Tuning a minibinder against dihydroneopterin aldolase

The surface this binder covers on dihydroneopterin aldolase from Chitinophagaceae is made of a short helix, neighboring strands and loops, and a largely hydrophobic loop from further along the chain. The binder, 93 residues long, meets it mainly with its second and third helices.

Target sequence: MSQLITIRLEQLRFFAYHGLYEAEKKTGNEFEMNLAVTFTREDGIITHLADTLDYAAIYELVKAEMQRPRELLETFLTELAVLLHEQFPAIIHVSMSLYKLTVPIANFAGRVGVELEKSY

Starting binder sequence: QLVPDTPENRKRFKKILRELRPIFKKAYKLMKENPNIKKKSGASVQYSYNLYLRLLRENDPRDLKHLELVHEFMKELYKKMQREKRENKKRGQ

Backbone model:
């Protein structure tokens, strides 16, 4: 028998240079990211750090990848999904969202973002 | 990157906000009068203006580095727009 465990990193804030337009690439933007990773374990009480995923290591991977600009947010998320599974092979599912706070749309009062759901 | 909230950084932050306002006013006037320039530079001006408005509204001196990036970018973009206006006049457009 097994159980599913999800680790969530929510409302992460990053300054980064993702974007298609020259102004975005030159002046940067603030981004908000949410990340959920799911893994399985045998039924029972989990009492050891070795039996879970290191969320600090997950955060450091995201932080490092955020420093490599991509023109499309979809590219960032799909590449990160590959890297997450490579570094943490126990992951069976990820759910990610990435929003940028400034967009080149006149009188726009919202935010724009992309979500990725992926199973391995 | 965030910087410390110091009296010096607050003073510089406010100074740049004041300097940016007329640059945007001139850039929008130039685009209104020159549709070809608006087509080429409009998205970049609009993005930079929306970012400026956000920084102005939040009024957080720790964002000084971000505001400096906008300032340098807009100064160069406005110069480029002025050159494009002169070149359009030469072509009779």
């Amino acid at each position: 028998m097994s159980q599913l465990i999800t680790i969530r990193l929510e409302q992460l804030r990053f300054f980064a240079y993702h974007g298609l337009y020259e102004a975005e690439k030159k002046t940067g933007n603030e981004f908000e990211m949410n990340l959920a990773v799911t893994f399985t374990r045998e039924d029972g009480i989990i009492t050891h750090l070795a039996d879970t995923l290191d969320y600090a290591a997950i955060y450091e991977l995201v932080k490092a990848e955020m420093q490599r600009p991509r023109e499309l947010l979809e590219t960032f998320l799909t590449e990160l999904a590959v890297l997450l599974h490579e570094q943490f092979p126990a992951i069976i599912h990820v759910s990610m969202s990435l929003y940028k706070l400034t967009v080149p749309i006149a009188n726009f009062a919202g935010r724009v973002g992309v979500e990725l759901e992926k199973s391995y | 990157q965030l910087v410390p909230d110091t009296p010096e950084n607050r003073k510089r932050f406010k100074k740049i906000l004041r300097e940016l306002r007329p640059i945007f006013k001139k850039a929008y006037k130039l685009m209104k009068e020159n549709p070809n320039i608006k087509k080429k530079s409009g998205a970049s001006v609009q993005y930079s203006y929306n970012l400026y408005l956000r920084l102005l509204r939040e009024n957080d001196p720790r964002d000084l580095k971000h505001l400096e990036l906008v300032h340098e970018f807009m100064k160069e973009l406005y110069k480029k727009m002025q050159r494009e206006k002169r070149e359009n006049k030469k072509r009779g457009q």

On the target, the short helix lies around E22 to T27, and the hydrophobic loop runs from L101 to A106. All structures and binding effects here are computed, not measured. Each variant is built on the running best and compared with it, beginning with the starting binder.

The first edit is Y47->F. In the binder's second helix, Y47 nestles among target A23, E24, N29, T102, V103 and P104, and hydrogen bonds to N29 and the G28 backbone. With this edit, predicted affinity rises sharply, and F47 is carried forward. Phenylalanine keeps the packing without the hydrogen bonds, which suggests that burying the hydroxyl costs more than those bonds repay.

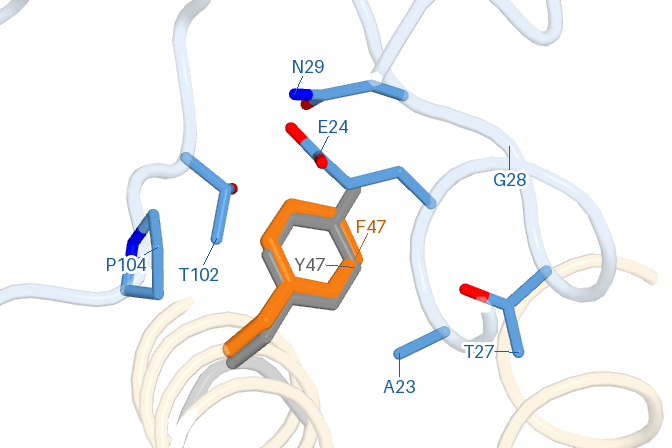
Y47->F, with the old side chain in gray, the new one in orange, and target residues including A23, N29 and P104 in blue. Only one of the repeated predictions is pictured each time, with dashes for its possible hydrogen bonds; the text counts only contacts that most of the models share.

S44->D changes a serine in the same helix that touches target A23 and hydrogen bonds to its backbone. The prediction is that this strengthens binding, so D44 joins the running best. Aspartate keeps those contacts and adds a hydrogen bond to the target's E22 backbone, probably anchoring the start of the short helix more firmly.

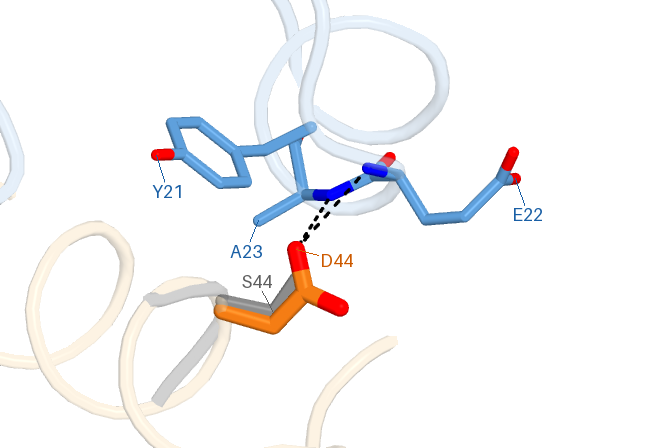
S44->D beside target Y21, E22 and A23.

D44->L puts leucine in place of that aspartate, which bonds to the backbone of target E22 and A23. Put simply, this binder is expected to stick far less tightly, and D44 stays. The variant cannot be placed reliably on the target, so there are no contacts to read, though a leucine side chain cannot form hydrogen bonds.

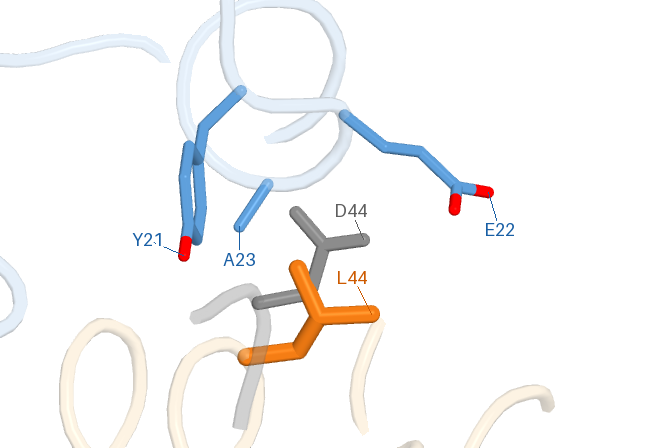
D44->L beside target Y21, E22 and A23.

In the binder's third helix, F73->W enlarges a ring that rests against target E22, A23, K26 and T27. The edit appears inconsequential for predicted binding, and F73 is retained. Tryptophan covers the same residues. Elsewhere, binder V70 meets target T27 and binder E76 forms a salt bridge with target K26, while binder H66 loses its bond to the target's G28 backbone. These changes may cancel out.

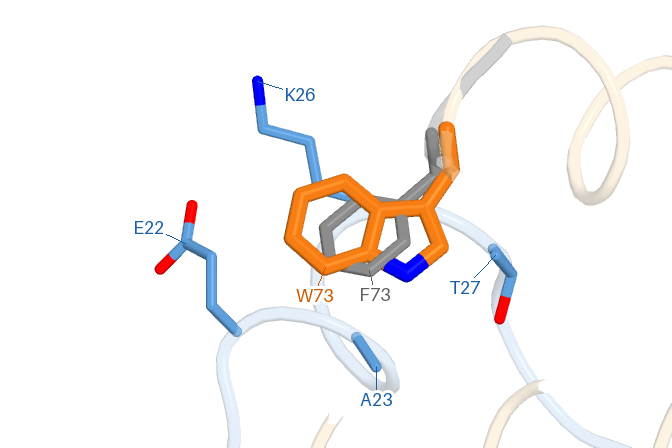
F73->W beside target E22, A23, K26 and T27.

L51->H + R54->L alters the second helix, where L51 only grazes target T27, G28 and T102, and R54 makes a salt bridge with target E30 and a hydrogen bond to T102. With both in place, the binder is predicted to fall far short of the running best, and neither is kept. H51 contacts target N29 and bonds to T102, but L54 hardly reaches T102, and binder H66 loses its G28 bond. Losing arginine's polar contacts is a plausible cause, although the two edits cannot be separated here.

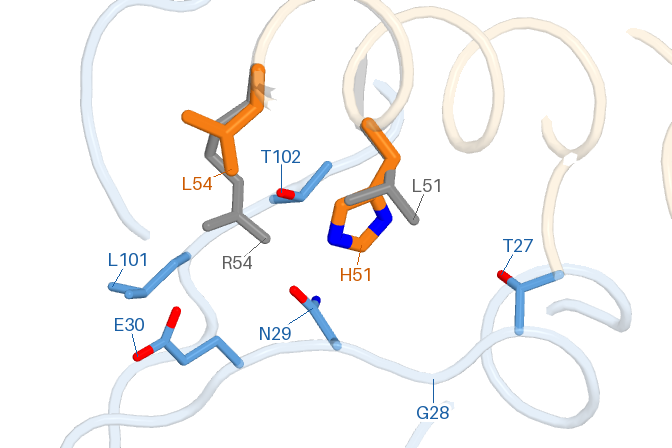
L51->H + R54->L beside target N29, E30, L101 and T102.

D44->N removes the charge from the binder residue holding the backbone of target E22 and A23. Binding-wise, the modelled variant is essentially unchanged, and D44 remains. Asparagine makes the same hydrogen bonds, so those bonds seem to matter more than the negative charge.

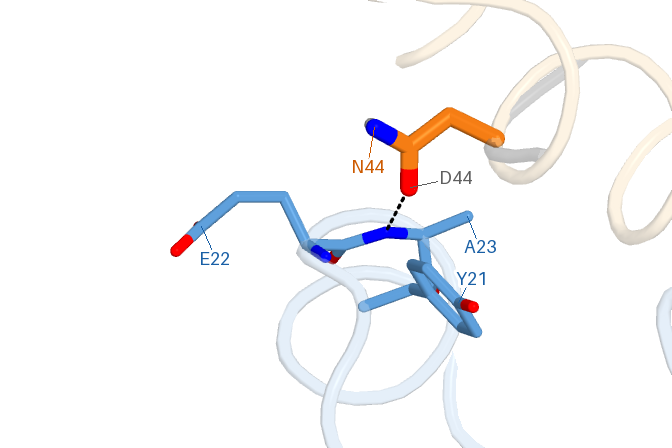
D44->N beside target Y21, E22 and A23.

Q1->I changes the binder's first residue, which sits in a loop against target F15. Predicted affinity stays about where it was, and so Q1 stays too. Isoleucine also leans on F15, and a more hydrophobic side chain apparently adds little at this chain end.

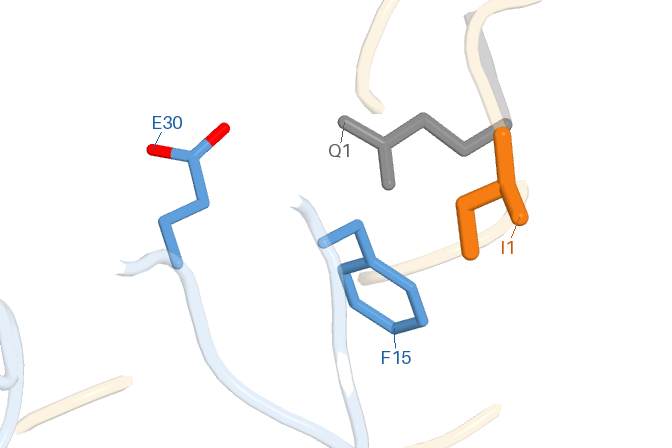
Q1->I beside target F15 and E30.

D44->I swaps the aspartate bonded to target E22 and A23 for a branched hydrocarbon. The expectation is that this greatly weakens binding, and the edit is dropped. Isoleucine makes only glancing contact with those residues, while binder V70 gains contact with target T27. The missing backbone hydrogen bonds are the likely cause, which also fits the leucine result.

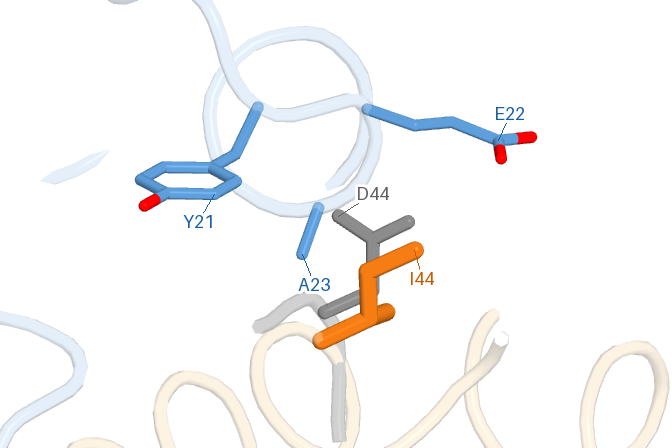
D44->I beside target Y21, E22 and A23.

L69->A trims a leucine in the binder's third helix that lies against target T27. In short, the binder is predicted to stick much as before, and L69 is kept. Alanine still reaches T27, so the extra bulk seems dispensable in this design.

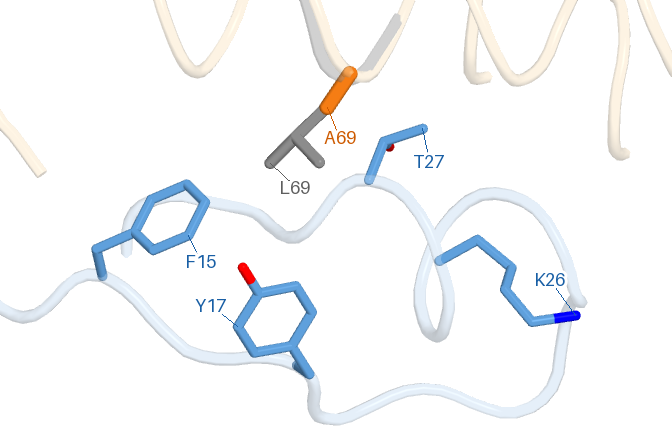
L69->A beside target F15, Y17, K26 and T27.

R54->W replaces the binder arginine that pairs with target E30 and bonds to T102. This appears highly detrimental to computed binding, so R54 remains. Tryptophan settles against target L101, and binder V70 picks up target T27, but the salt bridge and hydrogen bond are gone. Packing is probably a poor substitute for polar contacts here.

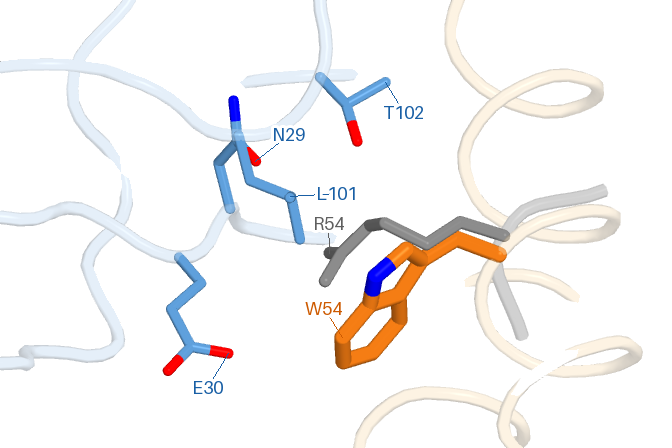
R54->W beside target E30, L101 and T102.

A43->G + F73->I edits both contact helices: binder A43 rests on target Y21, and F73 spans target E22, A23, K26 and T27. With the pair in place, the modelled binder badly underperforms the running best and is set aside. G43 scarcely meets Y21, I73 no longer reaches E22, and binder F47 loses target V103. Thinner packing may explain the drop, but neither edit can be blamed alone.

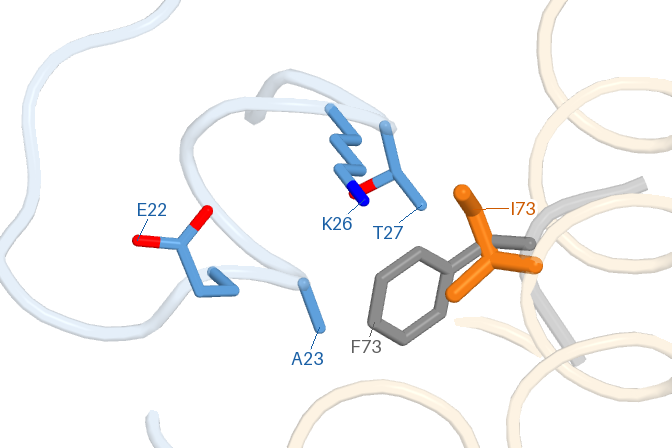
F73->I beside target E22, A23, K26 and T27.

H66->W changes a third-helix histidine that contacts target F15 and bonds to the backbone of T27 and G28. In terms of predicted binding, the variant is about the same, and H66 stays. Tryptophan keeps the F15 contact and T27 bond, loses the G28 bond and touches target N29, while binder V70 meets T27. Added packing may offset the lost bond.

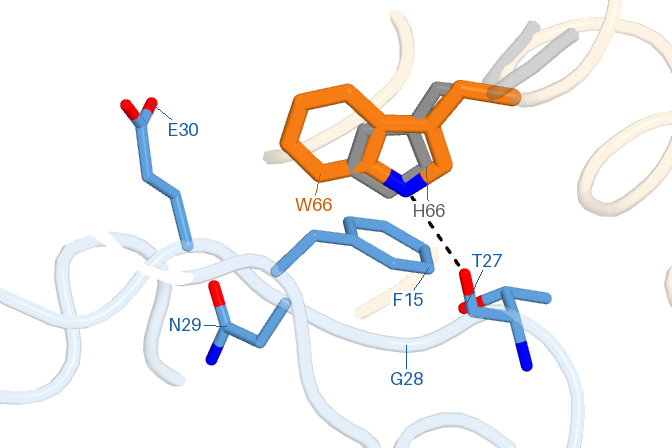
H66->W beside target F15, T27, G28 and N29.

L51->T + D63->K changes the leucine that skims target T27, G28 and T102, along with a binder loop aspartate that has no consistent target contact. With these edits, computed affinity rises, and both are carried forward. T51 only brushes T102, while K63 forms a salt bridge with target E30 despite lying near the positive target R13. Binder R54 trades E30 for a bond to the target's L101 backbone, binder L69 gains target F15, and binder H66 loses its G28 bond. Replacing a negative charge with a positive one near E30 could explain the gain, but no variant isolates it.

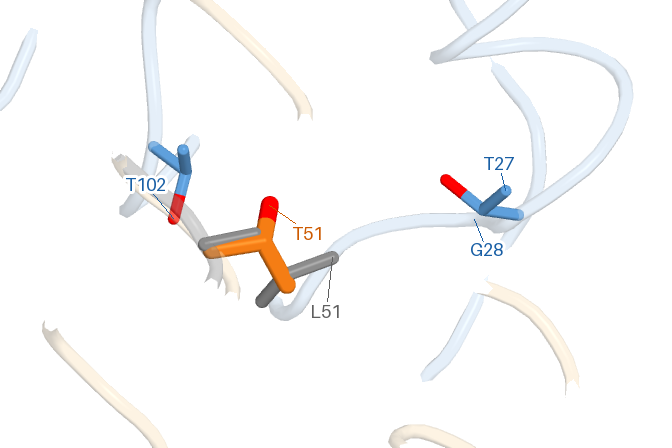
L51->T beside target T27, G28 and T102.

Q1->N + F47->H changes the binder glutamine on target F15 and the ring lodged between the target's short helix and hydrophobic loop. The prediction is that the pair weakens binding, so it is not adopted. N1 still touches F15. H47 bonds to the target's G28 backbone but loses packing with N29 and V103. As with tyrosine, a more polar ring may suit this site less well, though the edit at position 1 could contribute.

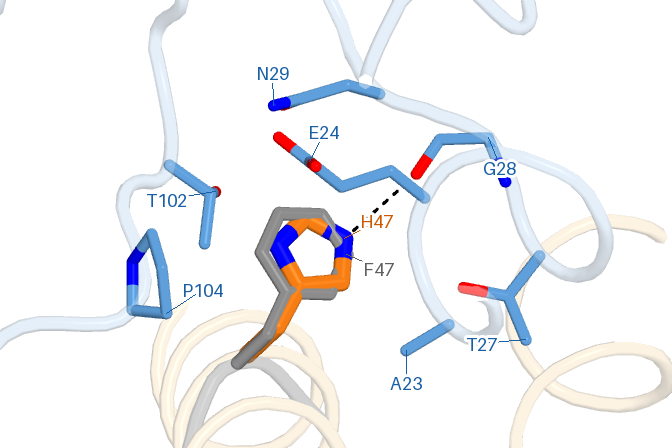
F47->H beside target A23, G28, N29 and P104.

T51->Q lengthens a binder side chain that just brushes target T102. Put simply, the binder is expected to hold on about as before, and T51 stays. Glutamine lies against T102 and bonds to it and to the target's G28 backbone, while binder L69 loses target F15. The new bonds may do little more than replace bonds to water.

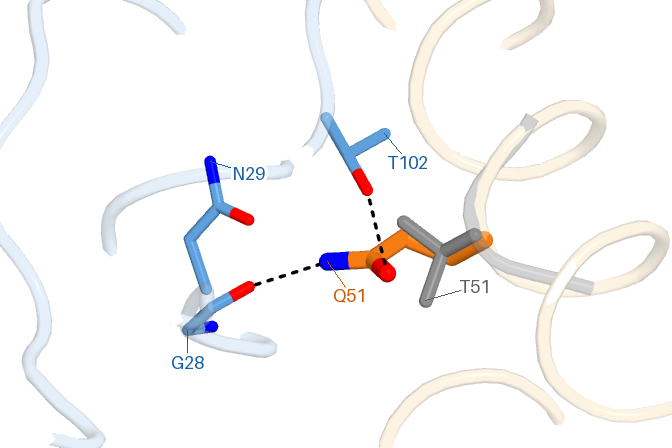
T51->Q beside target G28, N29 and T102.

A43->P replaces the second-helix alanine that sits against target Y21. The edit appears severely detrimental to predicted binding, and A43 is retained. No dependable bound arrangement emerges, so contacts cannot explain the result. Proline lacks a backbone amide hydrogen and has a rigid ring, which may distort the helix or crowd Y21.

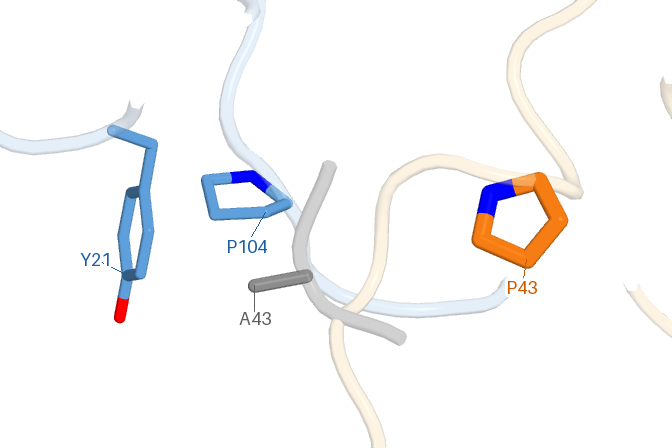
A43->P, laid onto the earlier design's pose, beside target Y21 and P104.

D44->M + S48->L changes the binder aspartate bonded to target E22 and A23, plus a serine one turn along that lightly touches A23. Binding-wise, this variant is predicted to be impaired, and the running best stands. M44 lies against target Y21, E22 and A23, and L48 against A23 and T27, but the backbone hydrogen bonds disappear. Their loss would fit the other results at position 44, though each edit's share is unknown.

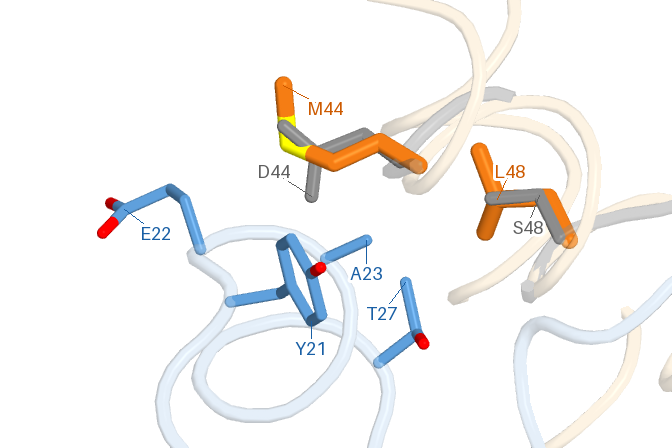
D44->M + S48->L beside target Y21, E22, A23 and T27.

The best design overall carries S44->D + Y47->F + L51->T + D63->K and is predicted to bind far better than the starting binder.

Final binder sequence: QLVPDTPENRKRFKKILRELRPIFKKAYKLMKENPNIKKKSGADVQFSYNTYLRLLRENDPRKLKHLELVHEFMKELYKKMQREKRENKKRGQ

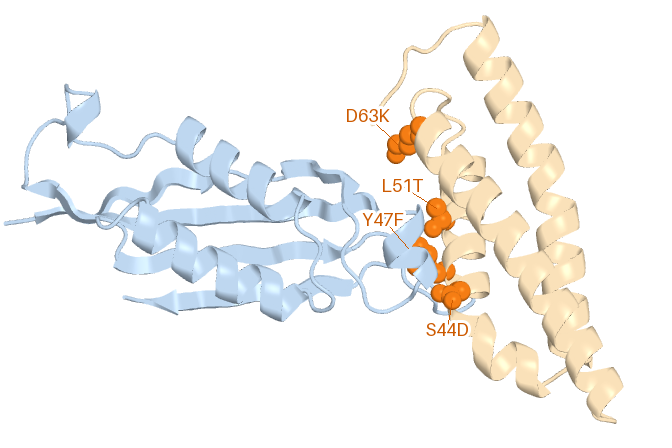
The whole final complex, with the target in pale blue, the binder in pale orange and side chains that differ from the start as orange spheres.

Against this target, the predictions favor a nonpolar aromatic ring at binder position 47, between the target's short helix and hydrophobic loop. They favor aspartate or asparagine at 44, to bond with the backbone of target E22 and A23, and arginine at 54, to bond with target L101 and T102. Alanine suits position 43, against target Y21, and lysine at 63 near target E30 is favored in combination with threonine at 51. Binder Q46 and N50 also hold the hydrophobic loop, though no variant tests them.

In the binder's third helix, either phenylalanine or tryptophan serves at 73, and positions 66 and 69 tolerate the swaps tried. The predictions argue against hydrophobic side chains at 44 or 54, proline at 43, shrinking 43 and 73 together, and probably polar rings at 47. More contacts do not by themselves improve predicted binding: what seems to count is whether each side chain's chemistry matches the patch it faces.